Q: The target is an SRPBCC domain-containing protein, with this sequence: MTDTDAIRWPDRYAPALAPIHVVNDLAMAAPPEAVWAVLIRAADWPGFYANASKVVVEGGGPDLGAGARFSWKTFGVDLKTQVLEFEPPHRIAWLAMGTGVEAYHAWLIQPAPGGSHVVTEETQYGVAARAGRLLFPDRMERWHQRWLEGLAEAAER

The starting minibinder has this sequence: MTKLEKVKAIINAFLNEKKDSTEAQIEVIEIIKNWYASDKEDYSDEVIEASIEFLSELKAKLQ

The predicted pose of the binder on its target:
Amino acid sequence: MTDTDAIRWPDRYAPALAPIHVVNDLAMAAPPEAVWAVLIRAADWPGFYANASKVVVEGGGPDLGAGARFSWKTFGVDLKTQVLEFEPPHRIAWLAMGTGVEAYHAWLIQPAPGGSHVVTEETQYGVAARAGRLLFPDRMERWHQRWLEGLAEAAER
Amino acid sequence: MTKLEKVKAIINAFLNEKKDSTEAQIEVIEIIKNWYASDKEDYSDEVIEASIEFLSELKAKLQ
């Protein structure tokens, strides 16, 4: 990954500072615009990512946009979330707040031979985040890879 | 320290962060039970069952 292929981090959520950092990626056969269109329709996530539920986009959706606020549930935690970076079709990032967790989650979608290369990274603070990492050290990466796989399948249809 | 003893210690520490709200402690218990129900790869069935039982006992004492 080169500097031009890197997630942009607000200072507080930089991986060098945050106690929890999760990194996943996947090559997809769909072009960036197709992957983007599926990713930003948060209300549809439960259809291809089993760990997402109860998605409600403020203002009625269906698509996320710059500064969008949405609520959802993942890993059993109810989250209030706001989009903080939105550069179609390449970058989206959001800040999520829930019981014992403060999480910055960022996506980078880039063109690649045969389609796209997609990176998703998350940093976390909070007691729930630390407890989850101690009790289930590989859980976040396993589920985020399933998210990428579901996204690819949906975008490649 | 056994694996189950470490699990119980971590759970108690997490609950202690919410000691001022019974409602928040119950929410934490249910979150952790969901983790054991949905992500079984890190633990034996025996430890999963004991952890869920421990969490249920903690919830009952809060009621």

A: Everything said here about structures and binding comes from computed predictions, not measurements.

Q: How does W35E, in the binder's second helix, compare with the start?

A: It ranks far worse. The tryptophan lies against the target's A131, G132, F136 and R139 and hydrogen-bonds to the backbone of its F75. With glutamate there, the model cannot place the binder reliably. A smaller, charged side chain is probably a poor substitute for a broad ring on this largely nonpolar surface.

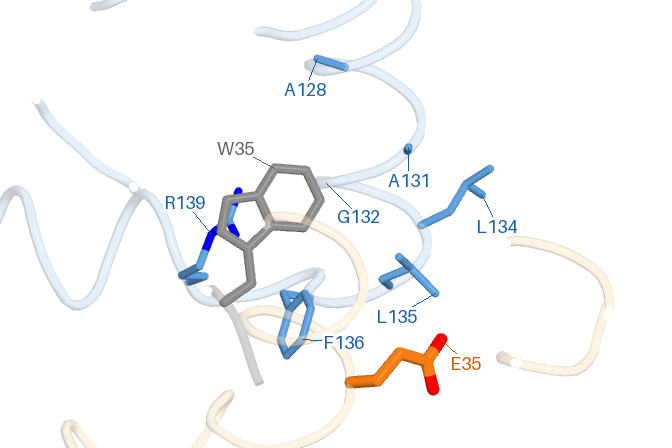
W35E laid onto the starting pose near target A131, G132, F136 and R139, with the old side chain gray, the new one orange and target residues blue. Each close-up shows one of several predicted models, with close polar atoms joined by dashes; the description keeps to bonds found in a majority of the models.

Q: What about D39K, in the loop after that helix?

A: This mutant ranks worse, so the start remains the current lead. Aspartate forms a salt bridge with target R142, hydrogen-bonds to W143 and touches R139. Lysine only grazes R139, and contacts shift along the binder's second helix. Its positive charge may be unwelcome beside the target's arginines.

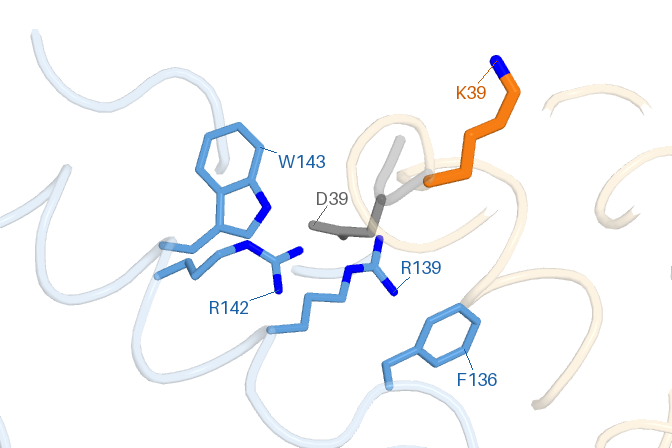
D39K with target F136, R139, R142 and W143.

Q: And E27A, in the second helix?

A: It ranks better and becomes the current lead. Glutamate hydrogen-bonds to target T99, which alanine hardly reaches. Elsewhere, binder I32 gains a contact with target L135, and binder D42 no longer sits close to the like-charged target D138. The benefit may come from these adjustments, or from alanine's preference for helices.

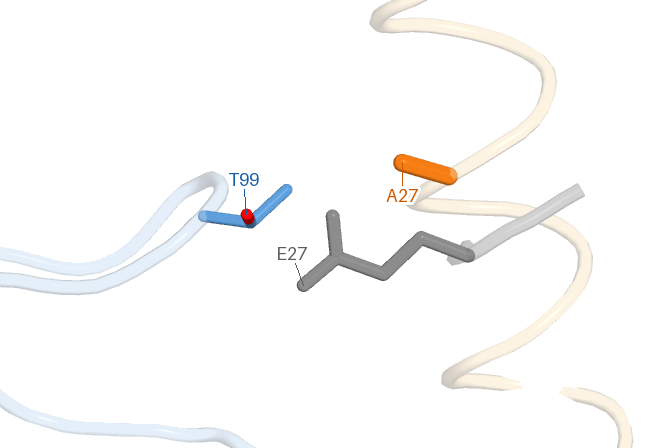
E27A beside target T99.

Q: With E27A carried forward, what does the loop swap D39S do?

A: The ranking is about the same, and the swap is not kept. Serine gives up aspartate's contacts with target R139, R142 and W143 and rests against F136. The salt bridge therefore looks dispensable, which suggests that lysine's trouble here comes from its own charge or length.

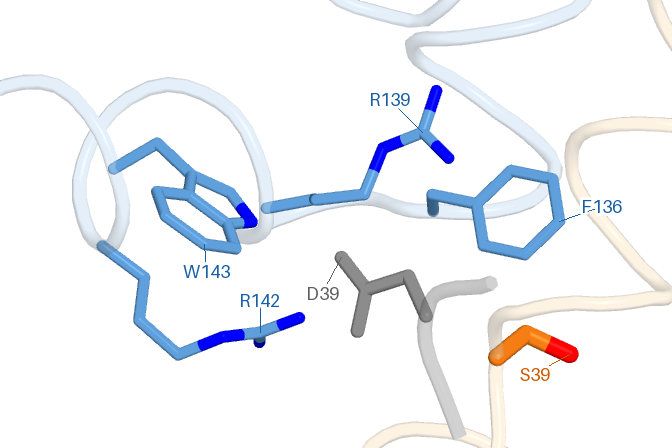
D39S with target F136, R139, R142 and W143.

Q: How does Y36Q fare, in the second helix?

A: By the model, it is far less likely to bind than the current lead. Tyrosine sits against target F136, whereas the glutamine mutant has no dependable predicted placement. A polar amide probably cannot cover that phenyl ring as tyrosine does.

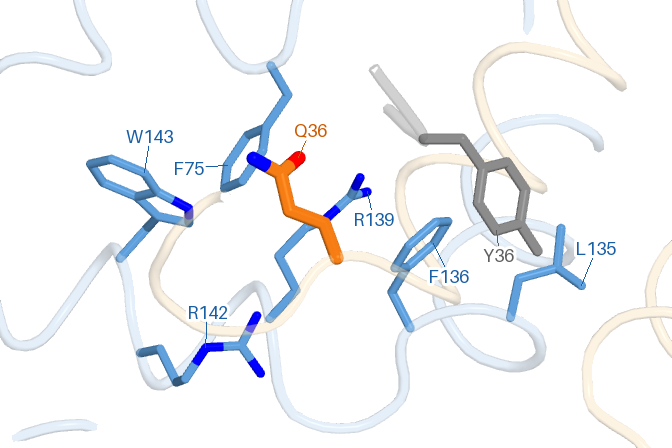
Y36Q laid onto the current lead's pose, with target F75, L135, F136 and R139.

Q: What happens with E17Y, in the first helix?

A: It ranks worse. In the current lead, glutamate makes a salt bridge with target R130. Tyrosine instead touches target G100 and V127, and the interface rearranges: binder F14, for example, leaves target R130 and L134 and meets A128. The new contacts apparently do not repay the lost ones.

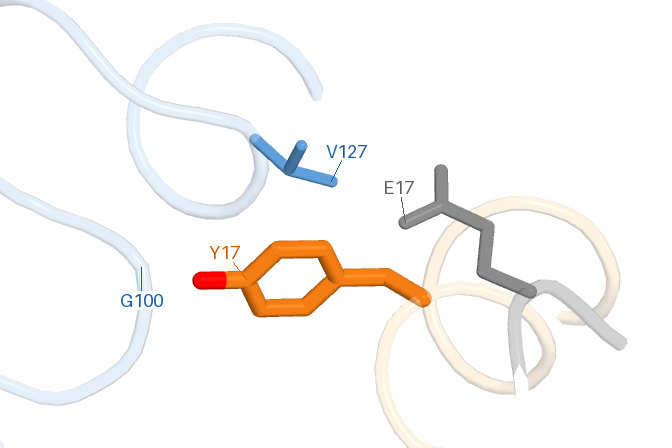
E17Y near target G100 and V127, with the old binder laid onto the new pose.

Q: What comes of D42E, in the loop?

A: It ranks about level with the current lead, which stays as it is. Both acids lie against target F136, but the longer glutamate loses the salt bridge to target R142. That particular pairing does not seem essential.

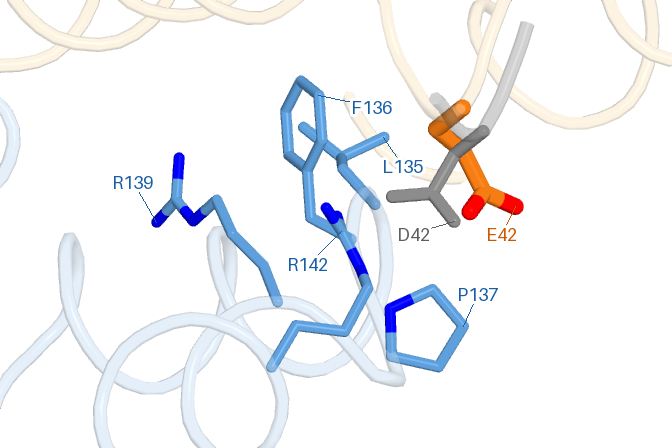
D42E with target L135, F136, P137, R139 and R142.

Q: And next door, Y43W?

A: This one ranks far worse. Like tyrosine, tryptophan touches target L135 and F136 and hydrogen-bonds to the L135 backbone. The only contact lost is between binder W35 and target A128, so the contacts do not explain a drop this large.

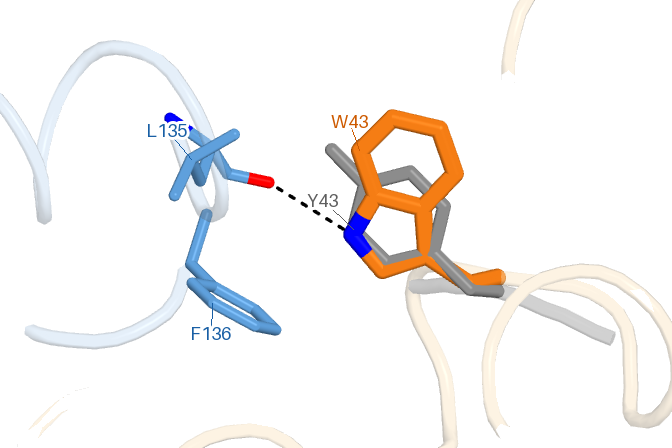
Y43W beside target L135 and F136.

Q: Where does I11W, in the first helix, stand?

A: The model makes it far less likely to bind. Isoleucine just brushes target L135. Tryptophan reaches target A131, but binder F14, I32 and W35 lose contact with target L134, L135 and A128, respectively. The bulky ring may disturb the surrounding fit, outweighing a new salt bridge from binder D39 to target R139.

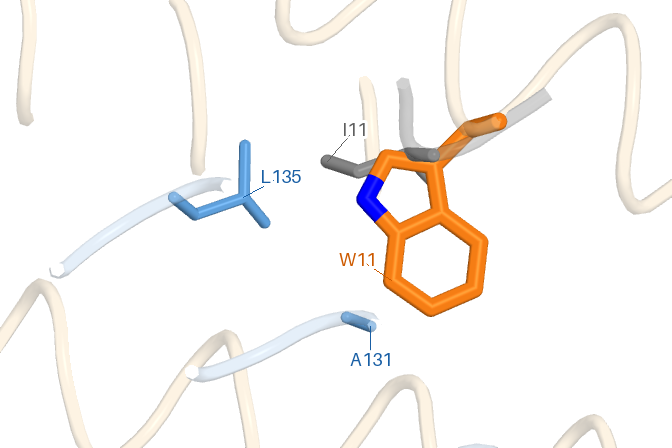
I11W with target A131 and L135.

Q: Back in the loop, what about D42R?

A: It ranks far worse. Arginine touches target P137 in place of aspartate's contacts with F136 and R142, and binder E41 stops resting against target R142. Since glutamate at position 42 loses the salt bridge harmlessly, the likelier causes are a positive charge near the target's arginines and the lost F136 contact.

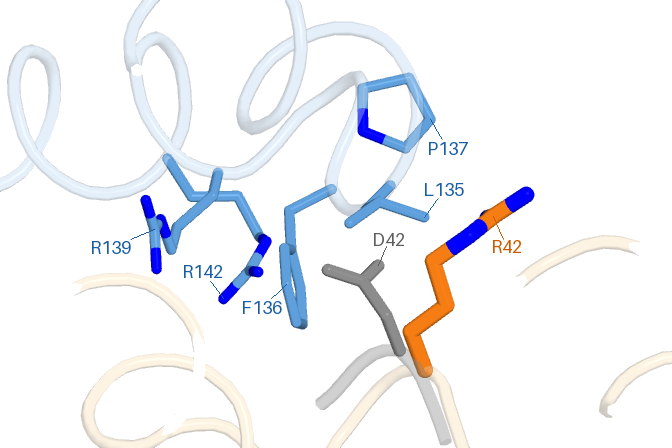
D42R with target L135, F136, P137, R139 and R142.

Q: How does E17H do, in the first helix?

A: It is less likely to bind, by the model. Histidine loses the salt bridge to target R130 and finds no lasting partner. Together with the tyrosine mutant, this suggests that the negative charge is useful here.

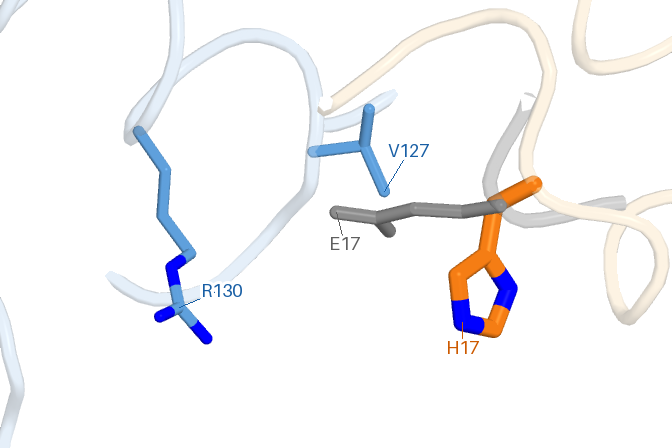
E17H beside target V127 and R130.

Q: What does Y36D do to the ranking?

A: The mutant ranks far worse. The tyrosine that covers target F136 is gone, and the model settles on no trustworthy arrangement of the complex. As with glutamine, a polar side chain seems ill suited to this spot, and aspartate also tends to weaken helices.

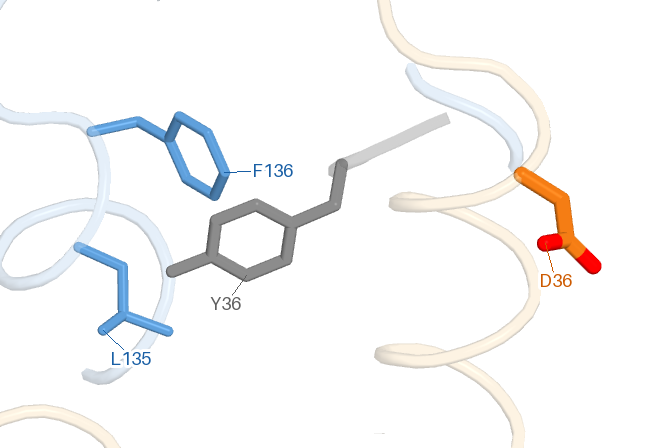
Y36D laid onto the current lead's pose, near target L135 and F136.

Q: And D20A, in the loop between the first and second helices?

A: That ranks worse. Aspartate only skims target V127, and alanine has no steady contact, so the interface offers little explanation. Aspartate often stabilizes turns, and it may be helping the binder hold its own shape.

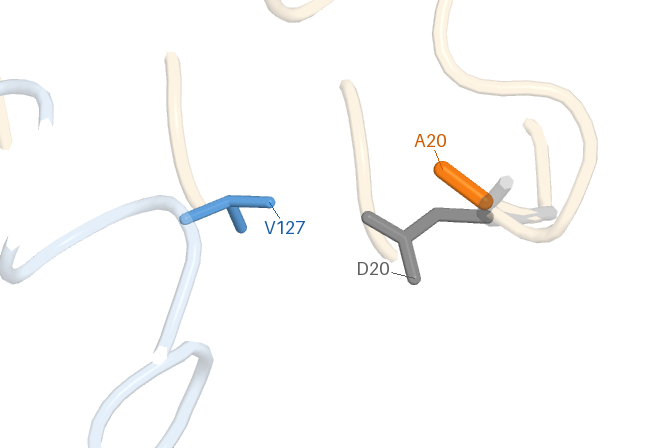
D20A near target V127.

Q: What is the result for I11P, in the first helix?

A: A worse ranking. Isoleucine's light touch on target L135 disappears. Binder I10 loses target L134, and binder F14 loses target R130 and A131, although the second helix picks up contacts. Proline lacks the backbone hydrogen that a helix uses, so it plausibly distorts this stretch.

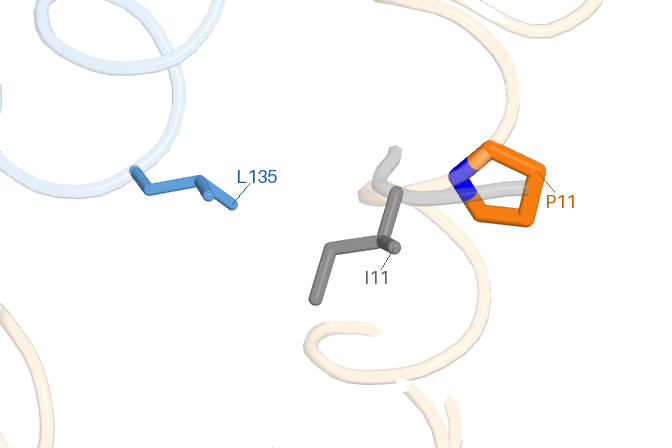
I11P beside target L135.

Q: How about W35I, in the second helix?

A: By the model, binding is far less likely. Without tryptophan's hydrogen bond to the target's F75 backbone and its spread across A128, G132, F136 and R139, the binder's position becomes uncertain. Isoleucine is nonpolar yet fares badly, as glutamate does, so the ring's size, shape or hydrogen bond probably matters.

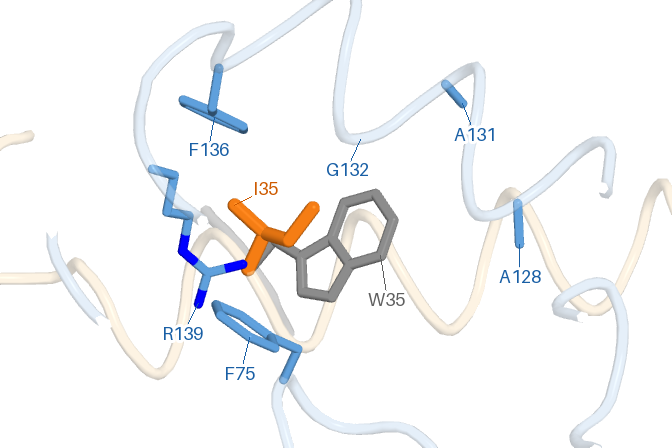
W35I with target F75, A128, G132, F136 and R139.

Q: And one position along, Y36L?

A: It ranks about the same, and the current lead keeps its tyrosine. Leucine preserves the contact with target F136, while binder I31 loses target V77. Set beside glutamine and aspartate, this suggests that position 36 needs hydrophobic bulk, which need not be aromatic.

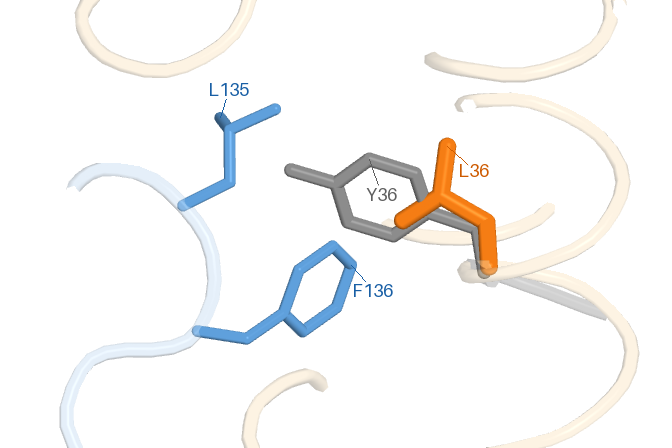
Y36L beside target L135 and F136.

Q: What happens with Y43M, in the loop?

A: It ranks far worse. Methionine still meets target F136, but loses tyrosine's contact with L135 and the hydrogen bond to its backbone. Neighboring binder E41 and D42 also lose packing contacts. These losses may contribute, but tryptophan keeps the hydrogen bond and fares badly too, so tyrosine's exact shape may be what counts.

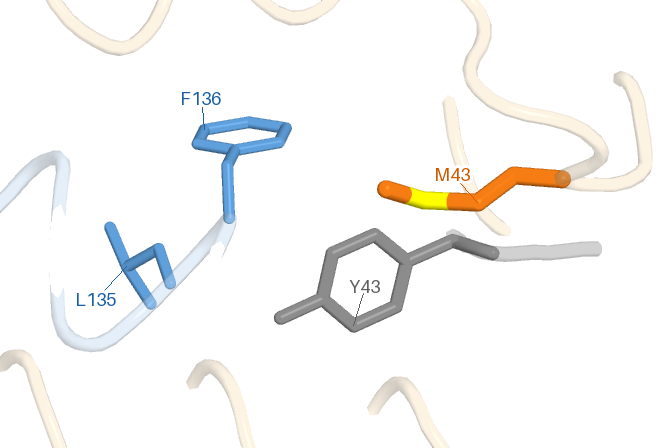
Y43M with target L135 and F136.

Q: How does K18L fare, in the first helix?

A: It ranks better, and joins E27A in the current lead. Lysine has no lasting contact with the target, whereas leucine settles against target V127. A helix-friendly, nonpolar side chain suits that valine and probably extends the hydrophobic interface.

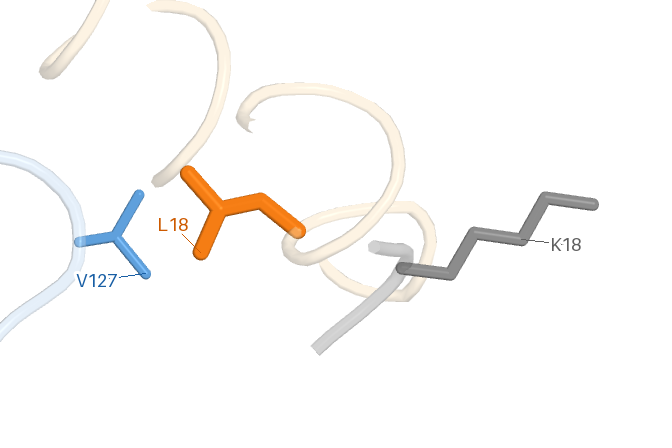
K18L beside target V127.

Q: On that background, what about V28L, in the second helix?

A: This mutant is more likely to bind, by the model, and becomes the current lead. Valine makes no steady target contact, but the longer leucine reaches target A128, while binder I31 loses target V77. The extra reach toward a small nonpolar residue may explain the gain, helped by leucine's greater liking for helices.

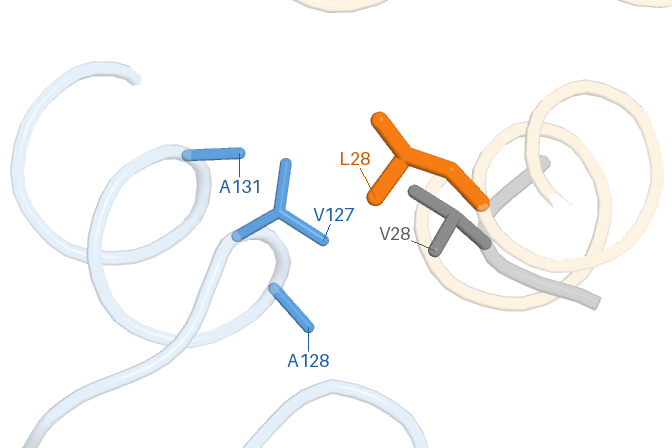
V28L with target V127, A128 and A131.

Q: Which design ranks best overall?

A: K18L/E27A/V28L, which ranks far better than the start and has a confidently predicted interface. Its sequence is: MTKLEKVKAIINAFLNELKDSTEAQIALIEIIKNWYASDKEDYSDEVIEASIEFLSELKAKLQ

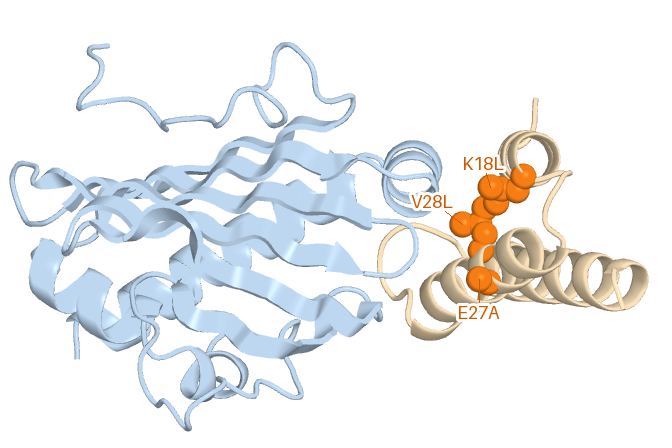
The whole final complex, with the target pale blue, the binder pale orange and the side chains of K18L/E27A/V28L as orange spheres.

Q: What does this target want from a binder?

A: The predictions favor a hydrophobic face over the target's stretch from V127 to F136. Binder W35, Y36 and Y43 appear to carry it. Position 35 favors tryptophan, with its broad ring and hydrogen bond to the target's F75 backbone. Position 36 accepts tyrosine or leucine against target F136. Position 43 favors tyrosine, bonded to the target's L135 backbone, over tryptophan or methionine.

Around that core, the predictions favor leucines at binder positions 18 and 28, reaching target V127 and A128, and alanine at 27. Binder V7, I10, F14, I31 and I32 add nonpolar contacts, though no swap tests them. Acids complement the target's arginines: binder E17 pairs with target R130, binder E41 with target R142 and R146, and binder D42 with target R142. Not every salt bridge appears necessary, since D39S and D42E change the ranking little.

The swaps to avoid, by the model, are positive charges at binder positions 39 and 42, glutamine or aspartate at 36, and tryptophan or proline at 11. The predictions also favor leaving the binder's E17, D20, W35 and Y43 in place, as every replacement tried for them ranks worse.